Residue replacements in a minibinder against DinB

The target was the damage-inducible protein DinB from Pseudomonadota.

Target sequence: MIKQLIGYKAWANRELFDCLLALPTDIASEPRHTIIRLLNHVHVVDQIFRAHLSATQHGHRALNTLATPSLNELWAAVQEMDQWYLGYTSGLTDEQLQQRLDFVFVDGTAGNLSRAEMLLHVVNHGTYHRGAVGELLHQCSSAPPRDVLTRYF

Starting binder sequence: QPTLEEIIADLARYSPAIGAAAERVLRDKGRSLVDLFRLQDLVHDYQEDNGPDPDLEDAAEAFLRRFEDY

In silico complex, binder last:
Amino acid sequence: MIKQLIGYKAWANRELFDCLLALPTDIASEPRHTIIRLLNHVHVVDQIFRAHLSATQHGHRALNTLATPSLNELWAAVQEMDQWYLGYTSGLTDEQLQQRLDFVFVDGTAGNLSRAEMLLHVVNHGTYHRGAVGELLHQCSSAPPRDVLTRYF
Amino acid sequence: QPTLEEIIADLARYSPAIGAAAERVLRDKGRSLVDLFRLQDLVHDYQEDNGPDPDLEDAAEAFLRRFEDY
Repeated sequence: MIKQLIGYKAWANRELFDCLLALPTDIASEPRHTIIRLLNHVHVVDQIFRAHLSATQHGHRALNTLATPSLNELWAAVQEMDQWYLGYTSGLTDEQLQQRLDFVFVDGTAGNLSRAEMLLHVVNHGTYHRGAVGELLHQCSSAPPRDVLTRYF
Repeated sequence: QPTLEEIIADLARYSPAIGAAAERVLRDKGRSLVDLFRLQDLVHDYQEDNGPDPDLEDAAEAFLRRFEDY
């Protein structure tokens, strides 16, 4: 199930970024900026959980950056991240998925979650914010992609 | 550790606009992502105009951590 959900994450991100990159350059700048900020926040959280899952450092002191990337820069980073999660999850046994990990949140509080719980959060968190992006696209008179898990299956 | 009001006072010393944006975030208890992004944009713009400021970055990040969720 988790491996399928990570595949869904990658598929949904590609559908959304293809839509965003095809937008006319003359749409209202504020909704476009907010969309990029939301998706950058998702990417920062993905980077943080990648670090916890791989026992490496991430260096983030907040859950978004002060600077806003270009859409092309963000998409390139998200593609690399989605490939990392696909590779990571493909190599996990059921026992490894149930293993609990200790980590520290950016505010210094202790975290203890299984790999499965962390991966589920990553997928769910991305889905939540893609829903908000879809509403912003609708407000720009643009049709968002049909981001529904049952369409991916 | 400093209060949210003390951090806002520190931020306001850099710019009234930054202070006002932080006040807006506090009033809504960080529930508006647009307000959070506005604060971050103002801090970024200040540094583009005045050069990098690690103390401003530290204050902004300390404030934002009180409201951000994963």

All structures and binding changes described here were predicted computationally, not observed in experiments.

1. The first replacement, D69P, was in the binder's C-terminal loop, where Asp69 only grazed target His41 and Leu63. There was reason to expect that it made binding much weaker, and the starting design remained the parent sequence. The mutant could not be placed reliably on DinB. Proline restricts the backbone, so it may have bent the loop away from its binding shape.

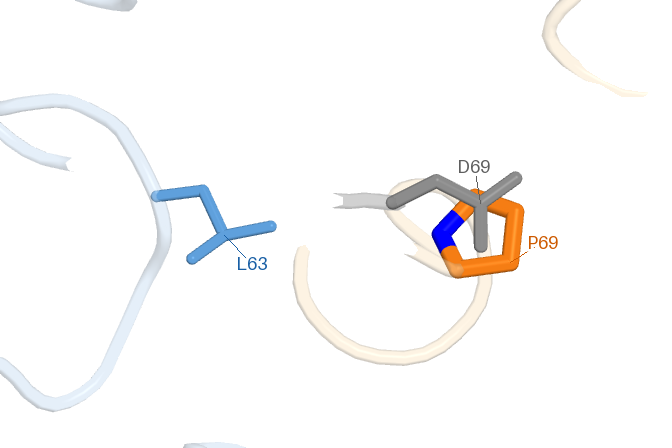
D69P beside target Leu63, with the old side chain in gray, the new one in orange and the target in blue. Here and below, any dashes link polar atoms that lie close in one sampled model; some don't hold up in repeat predictions, and the text doesn't count them.

2. D41N changed Asp41 in binder helix 3, which hydrogen-bonded to target His33. As a result, much of the predicted affinity was lost, and the mutant was discarded. No dependable bound structure emerged. Asparagine has nearly the shape of aspartate but is neutral, which suggested that the negative charge mattered here, near target His33 and Arg37.

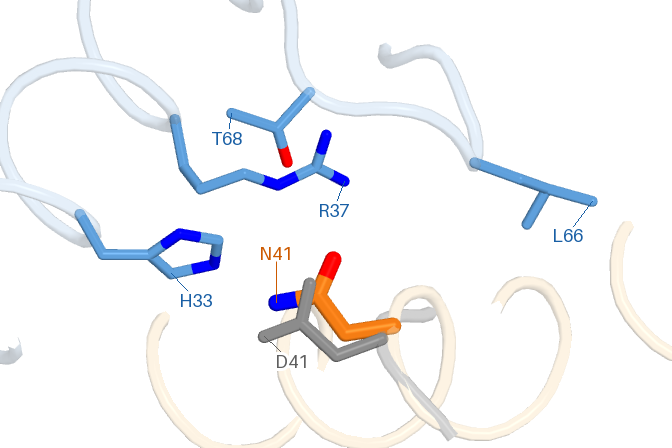
D41N laid onto the parent's pose, with target His33, Arg37, Leu66 and Thr68.

3. V34P replaced Val34 in binder helix 3, a residue in faint contact with target Thr34. The model said that this weakened the interface, so the parent sequence stayed. Pro34 had no consistent contact with DinB. With so little contact to lose, the likelier cost was to the helix, since proline lacks the amide hydrogen used in helical hydrogen bonds.

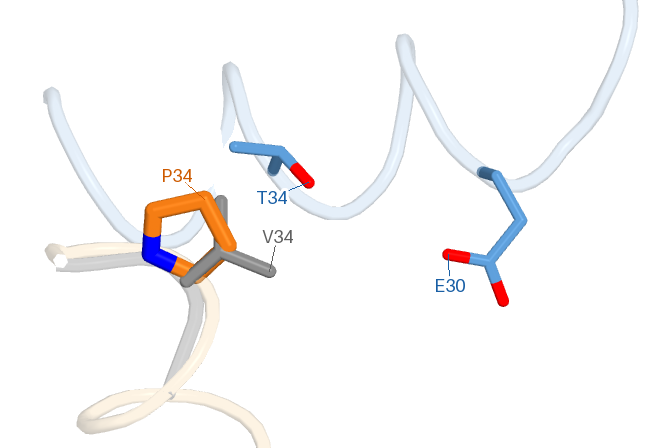
V34P near target Glu30 and Thr34.

4. Y70F removed the hydroxyl from the binder's last residue, Tyr70, which lay against target Val45, Ile48, Phe49, Leu63, Phe105 and Val106 and hydrogen-bonded to the Val106 backbone. In this mutant, predicted recognition of the target was far poorer, and tyrosine was retained. The binder's placement became uncertain. Because phenylalanine keeps the ring, the hydroxyl's bond appeared to be an important anchor in this largely hydrophobic pocket.

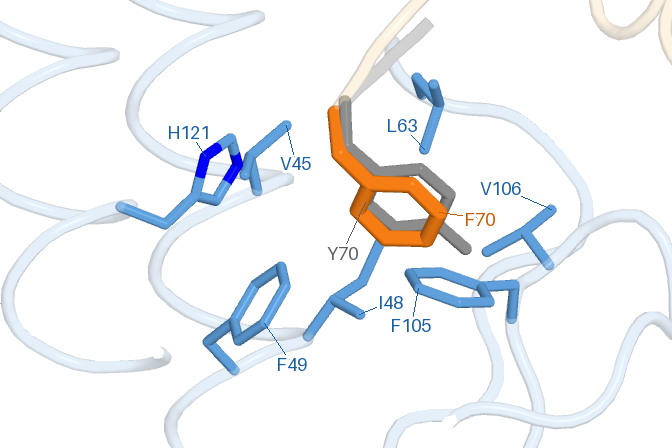
Y70F among target Val45, Ile48, Phe49, Leu63, Phe105, Val106 and His121.

5. D69L put a hydrophobic side chain in place of binder Asp69, with its slight contacts to target His41 and Leu63. Binding was expected to be weaker, and the replacement was dropped. Leu69 rested on target Leu63, and binder Gln40 gained a hydrogen bond to the target Asn64 backbone. However, binder Arg65 and Glu68 lost their bonds to the target backbone, and binder Phe37 left target Thr34. Accommodating leucine may have displaced more useful contacts.

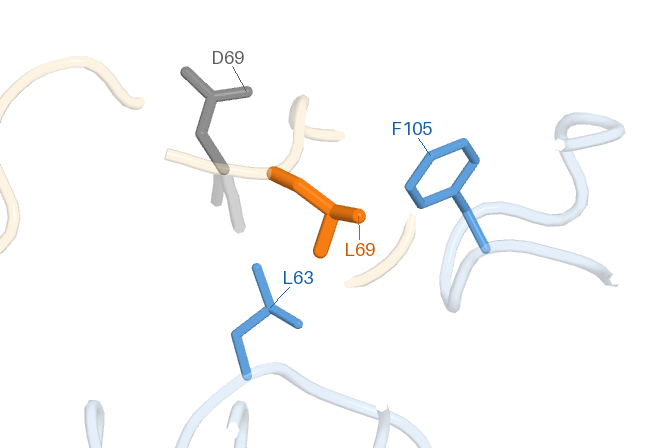
D69L beside target Leu63 and Phe105.

6. Q40G removed the side chain of Gln40 in binder helix 3, which hydrogen-bonded to target Arg37 and leaned on target Leu66. Predicted affinity was gained, and this mutant became the parent sequence. Gly40 hardly reached either residue, but binder Asp41 formed a salt bridge with target Arg37, while binder Phe37 and Glu57 met target Asn64 and Leu66, respectively. Glutamine may have held Arg37 away from a better partner.

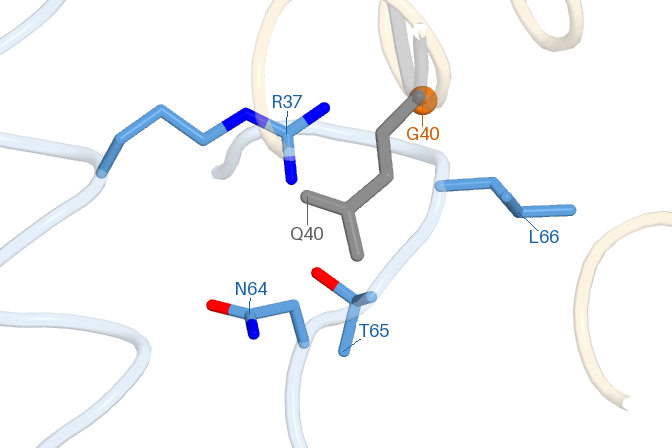
Q40G with target Arg37, Asn64, Thr65 and Leu66.

7. E61A shortened Glu61 in binder helix 4, which touched target Arg61 and Ala62 and made a salt bridge with that arginine. According to the model, the interface stayed about as strong, and the parent sequence was kept. Ala61 still touched target Arg61, although binder Glu57 lost contact with target Leu66. The salt bridge seemed dispensable, perhaps because binder Asp58 also paired with the arginine.

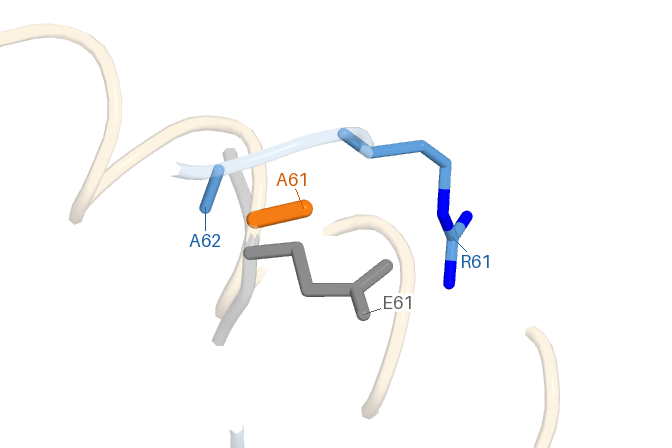
E61A beside target Arg61 and Ala62.

8. Y70E exchanged binder Tyr70, seated in the hydrophobic pocket and bonded to the target Val106 backbone, for an acidic residue. Predicted recognition was essentially intact, though the mutant was not carried forward. Glu70 lost target Val45 and Ile48 but kept the other pocket contacts and a bond to the Val106 backbone. It also hydrogen-bonded to target His52 and, through its own backbone, to target His121. These polar links plausibly offset the missing ring.

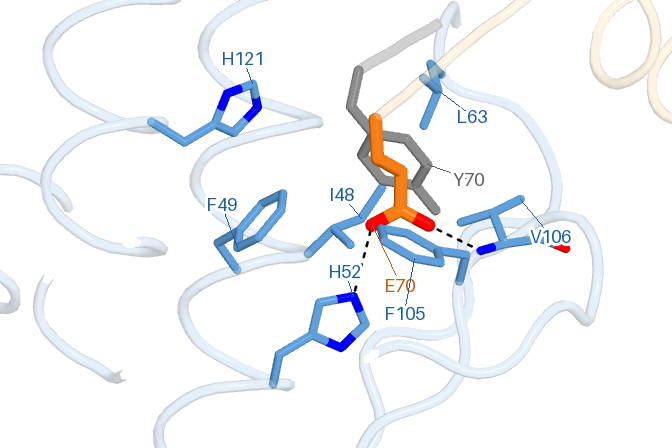
Y70E among target Ile48, Phe49, His52, Leu63, Phe105, Val106 and His121.

9. D69N neutralized binder Asp69, which brushed target His41 and Leu63. There was reason to expect neither stronger nor weaker binding, and aspartate stayed. Asn69 made only glancing contact with those residues and target His125. Taken with the proline and leucine mutants, this suggested that a small polar residue suited the position, charged or not.

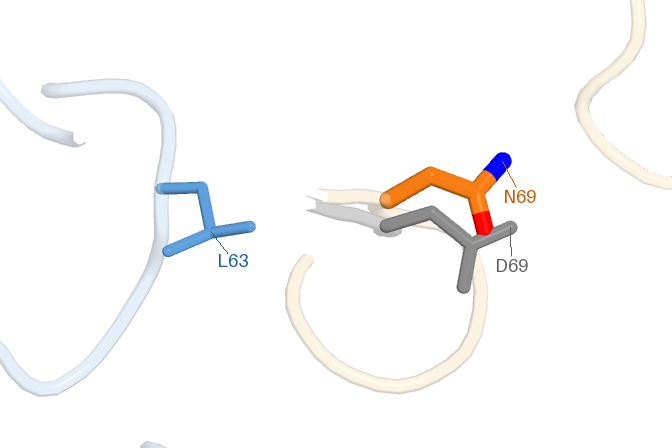
D69N beside target Leu63.

10. R65K replaced Arg65 in binder helix 4, which hydrogen-bonded to the target Arg61 backbone and lay against target Val106 and Asp107. As a result, computed affinity was lost, and arginine was retained. Lys65 only skimmed these residues and target Ala62, which binder Glu61 no longer packed against. Positive charge alone seemed insufficient, probably because lysine lacks arginine's broad, flat hydrogen-bonding group.

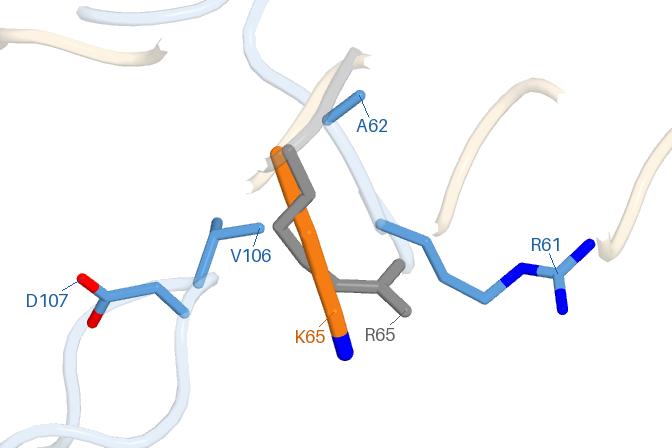
R65K with target Arg61, Ala62, Val106 and Asp107.

11. E61R reversed the charge of binder Glu61, which paired with target Arg61 and touched target Ala62. The model indicated a weakened interface, so the parent sequence stood. The new arginine kept the Ala62 contact, and binder Leu33 reached target Leu38, but the added positive charge sat close to the target's arginine. Since alanine had been tolerated, repulsion was a likelier cause than the missing salt bridge.

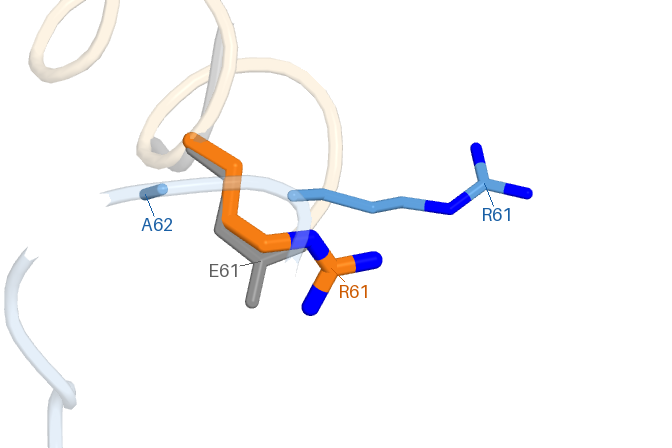
E61R beside target Arg61 and Ala62.

12. H44N altered His44 in binder helix 3, which rested on target Ala67. Modelled recognition was poorer in this mutant, and it was set aside. Asn44 touched both target Leu66 and Ala67, and binder Arg65 and Asp69 gained contacts. However, binder Asp41 lost its salt bridge to target Arg37, and binder Phe37 and Glu68 lost some packing. Those indirect losses may have outweighed the gains.

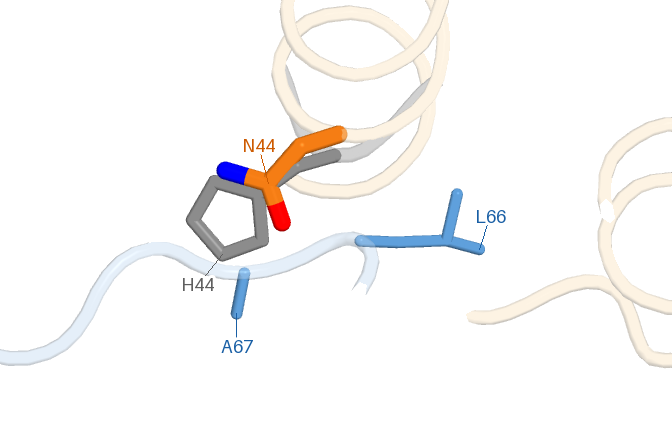
H44N beside target Leu66 and Ala67.

13. G40Y placed a large aromatic side chain at binder Gly40, which scarcely reached target Arg37 and Leu66. Binding was expected to be much stronger, and the mutant became the parent sequence. Tyr40 packed against target Arg37, Asn64, Thr65 and Leu66 and hydrogen-bonded to the backbone of target Leu63 and Asn64. The binder Asp69 backbone also bonded to target His41, while binder Phe37 and Glu68 gave up some contacts. The ring probably filled the space between the target's helix and loop, with the hydroxyl fastening it.

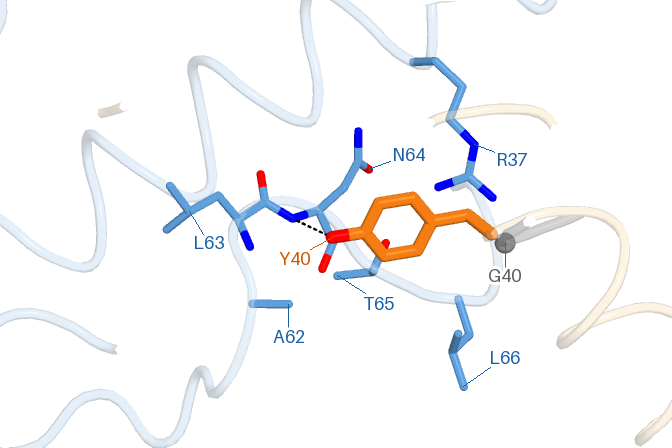
G40Y with target Arg37 and the loop from Ala62 to Leu66.

14. Y70W enlarged binder Tyr70, the pocket residue bonded to the target Val106 backbone. Predicted affinity fell as a result, and tyrosine stayed. Trp70 touched target Val45, Phe49, Leu63 and Phe105, and its backbone bonded to target His121, but it lost target Ile48 and Val106. Binder Asp69 also lost its bond to target His41. As with phenylalanine, an aromatic ring seemed inadequate without the link to Val106.

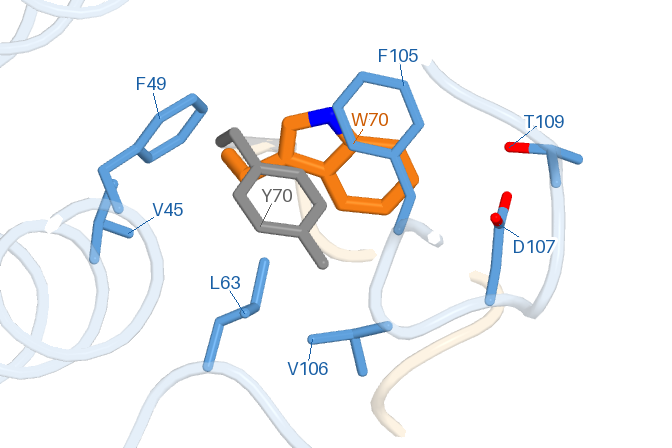
Y70W among target Val45, Phe49, Leu63, Phe105, Val106, Asp107 and Thr109.

15. E57L replaced Glu57 in binder helix 4, which lay against target Leu66. The model left the strength of the interface about the same, and the replacement was not adopted. Leu57 kept that contact. Binder Arg65 took over from Glu61 in packing against target Arg61, and binder Asp69 lost its bond to target His41. Glutamate's methylene groups may already have supplied enough nonpolar surface.

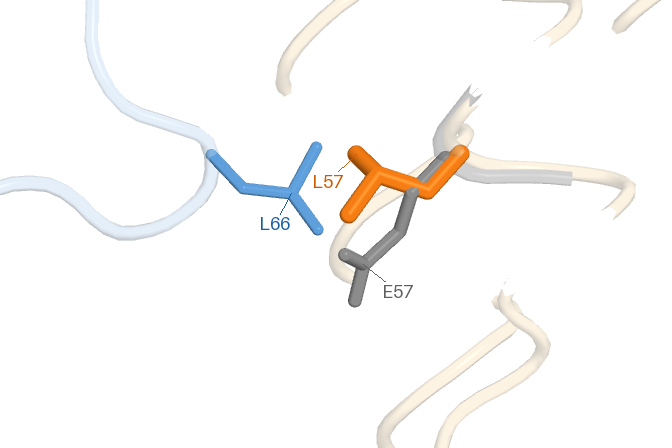
E57L beside target Leu66.

16. A17E added a charge at Ala17 in binder helix 2, which had no lasting contact with DinB. In this mutant, predicted recognition was about unchanged, and the parent sequence was kept. Glu17 made no steady contact either, so the position was probably too remote to matter.

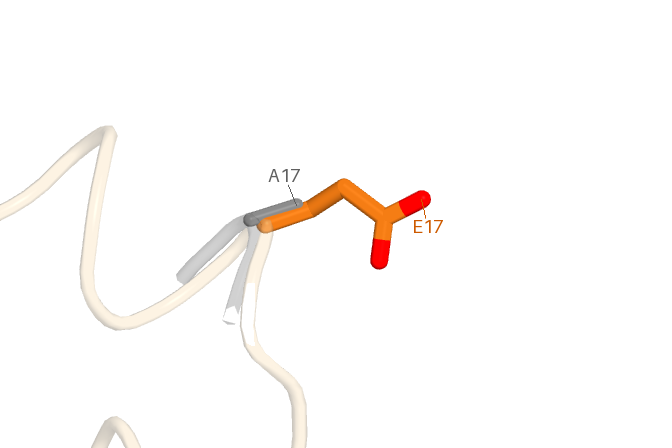
A17E, with no target residue close enough to be drawn.

17. Y40L replaced binder Tyr40, which nestled between target Arg37 and the Asn64 to Leu66 stretch and bonded to the loop's backbone. There was reason to expect weaker binding, so tyrosine was retained. Leu40 touched target Arg37 and Asn64 but lost Thr65, Leu66 and the hydrogen bonds. New contacts from binder Leu64 and Glu68 apparently could not make up for tyrosine's reach and hydroxyl.

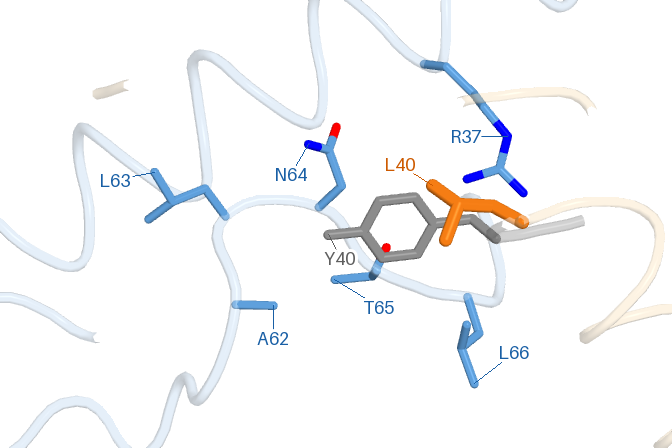
Y40L with target Arg37 and the loop from Ala62 to Leu66.

The best design was mutant 13, which was predicted to bind far better than the starting design. It differed only by Q40Y, reached by way of glycine.

Final binder sequence: QPTLEEIIADLARYSPAIGAAAERVLRDKGRSLVDLFRLYDLVHDYQEDNGPDPDLEDAAEAFLRRFEDY

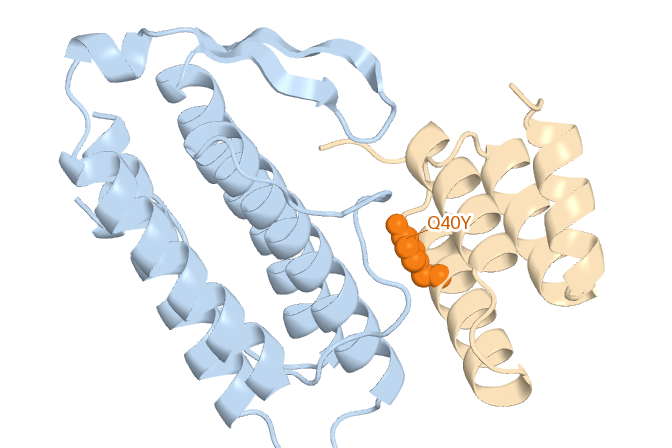
The final complex, with the target in pale blue, the binder in pale orange and the Q40Y side chain as orange spheres.

The predictions favored two binder anchors that combined packing with hydrogen bonds to the target backbone. At position 40, tyrosine did best, spanning target Arg37 and the Leu63 to Leu66 loop. At position 70, tyrosine or glutamate occupied the pocket around target Phe49 and Phe105 while bonding to Val106, whereas phenylalanine and tryptophan fared worse.

Around these anchors, the model preferred a binder with negatively charged Asp41 facing target His33 and Arg37, histidine over asparagine at 44, arginine over lysine at 65, and a small polar residue at 69. Binder Phe37 covered target Thr34, Arg37 and Leu38, though it was never varied. Binder positions 17, 57 and 61 tolerated glutamate, leucine and alanine, respectively. The predictions argued against proline at 34 or 69, leucine at 69, a positive charge at 61, and seemingly conservative replacements that removed a key hydroxyl or charge.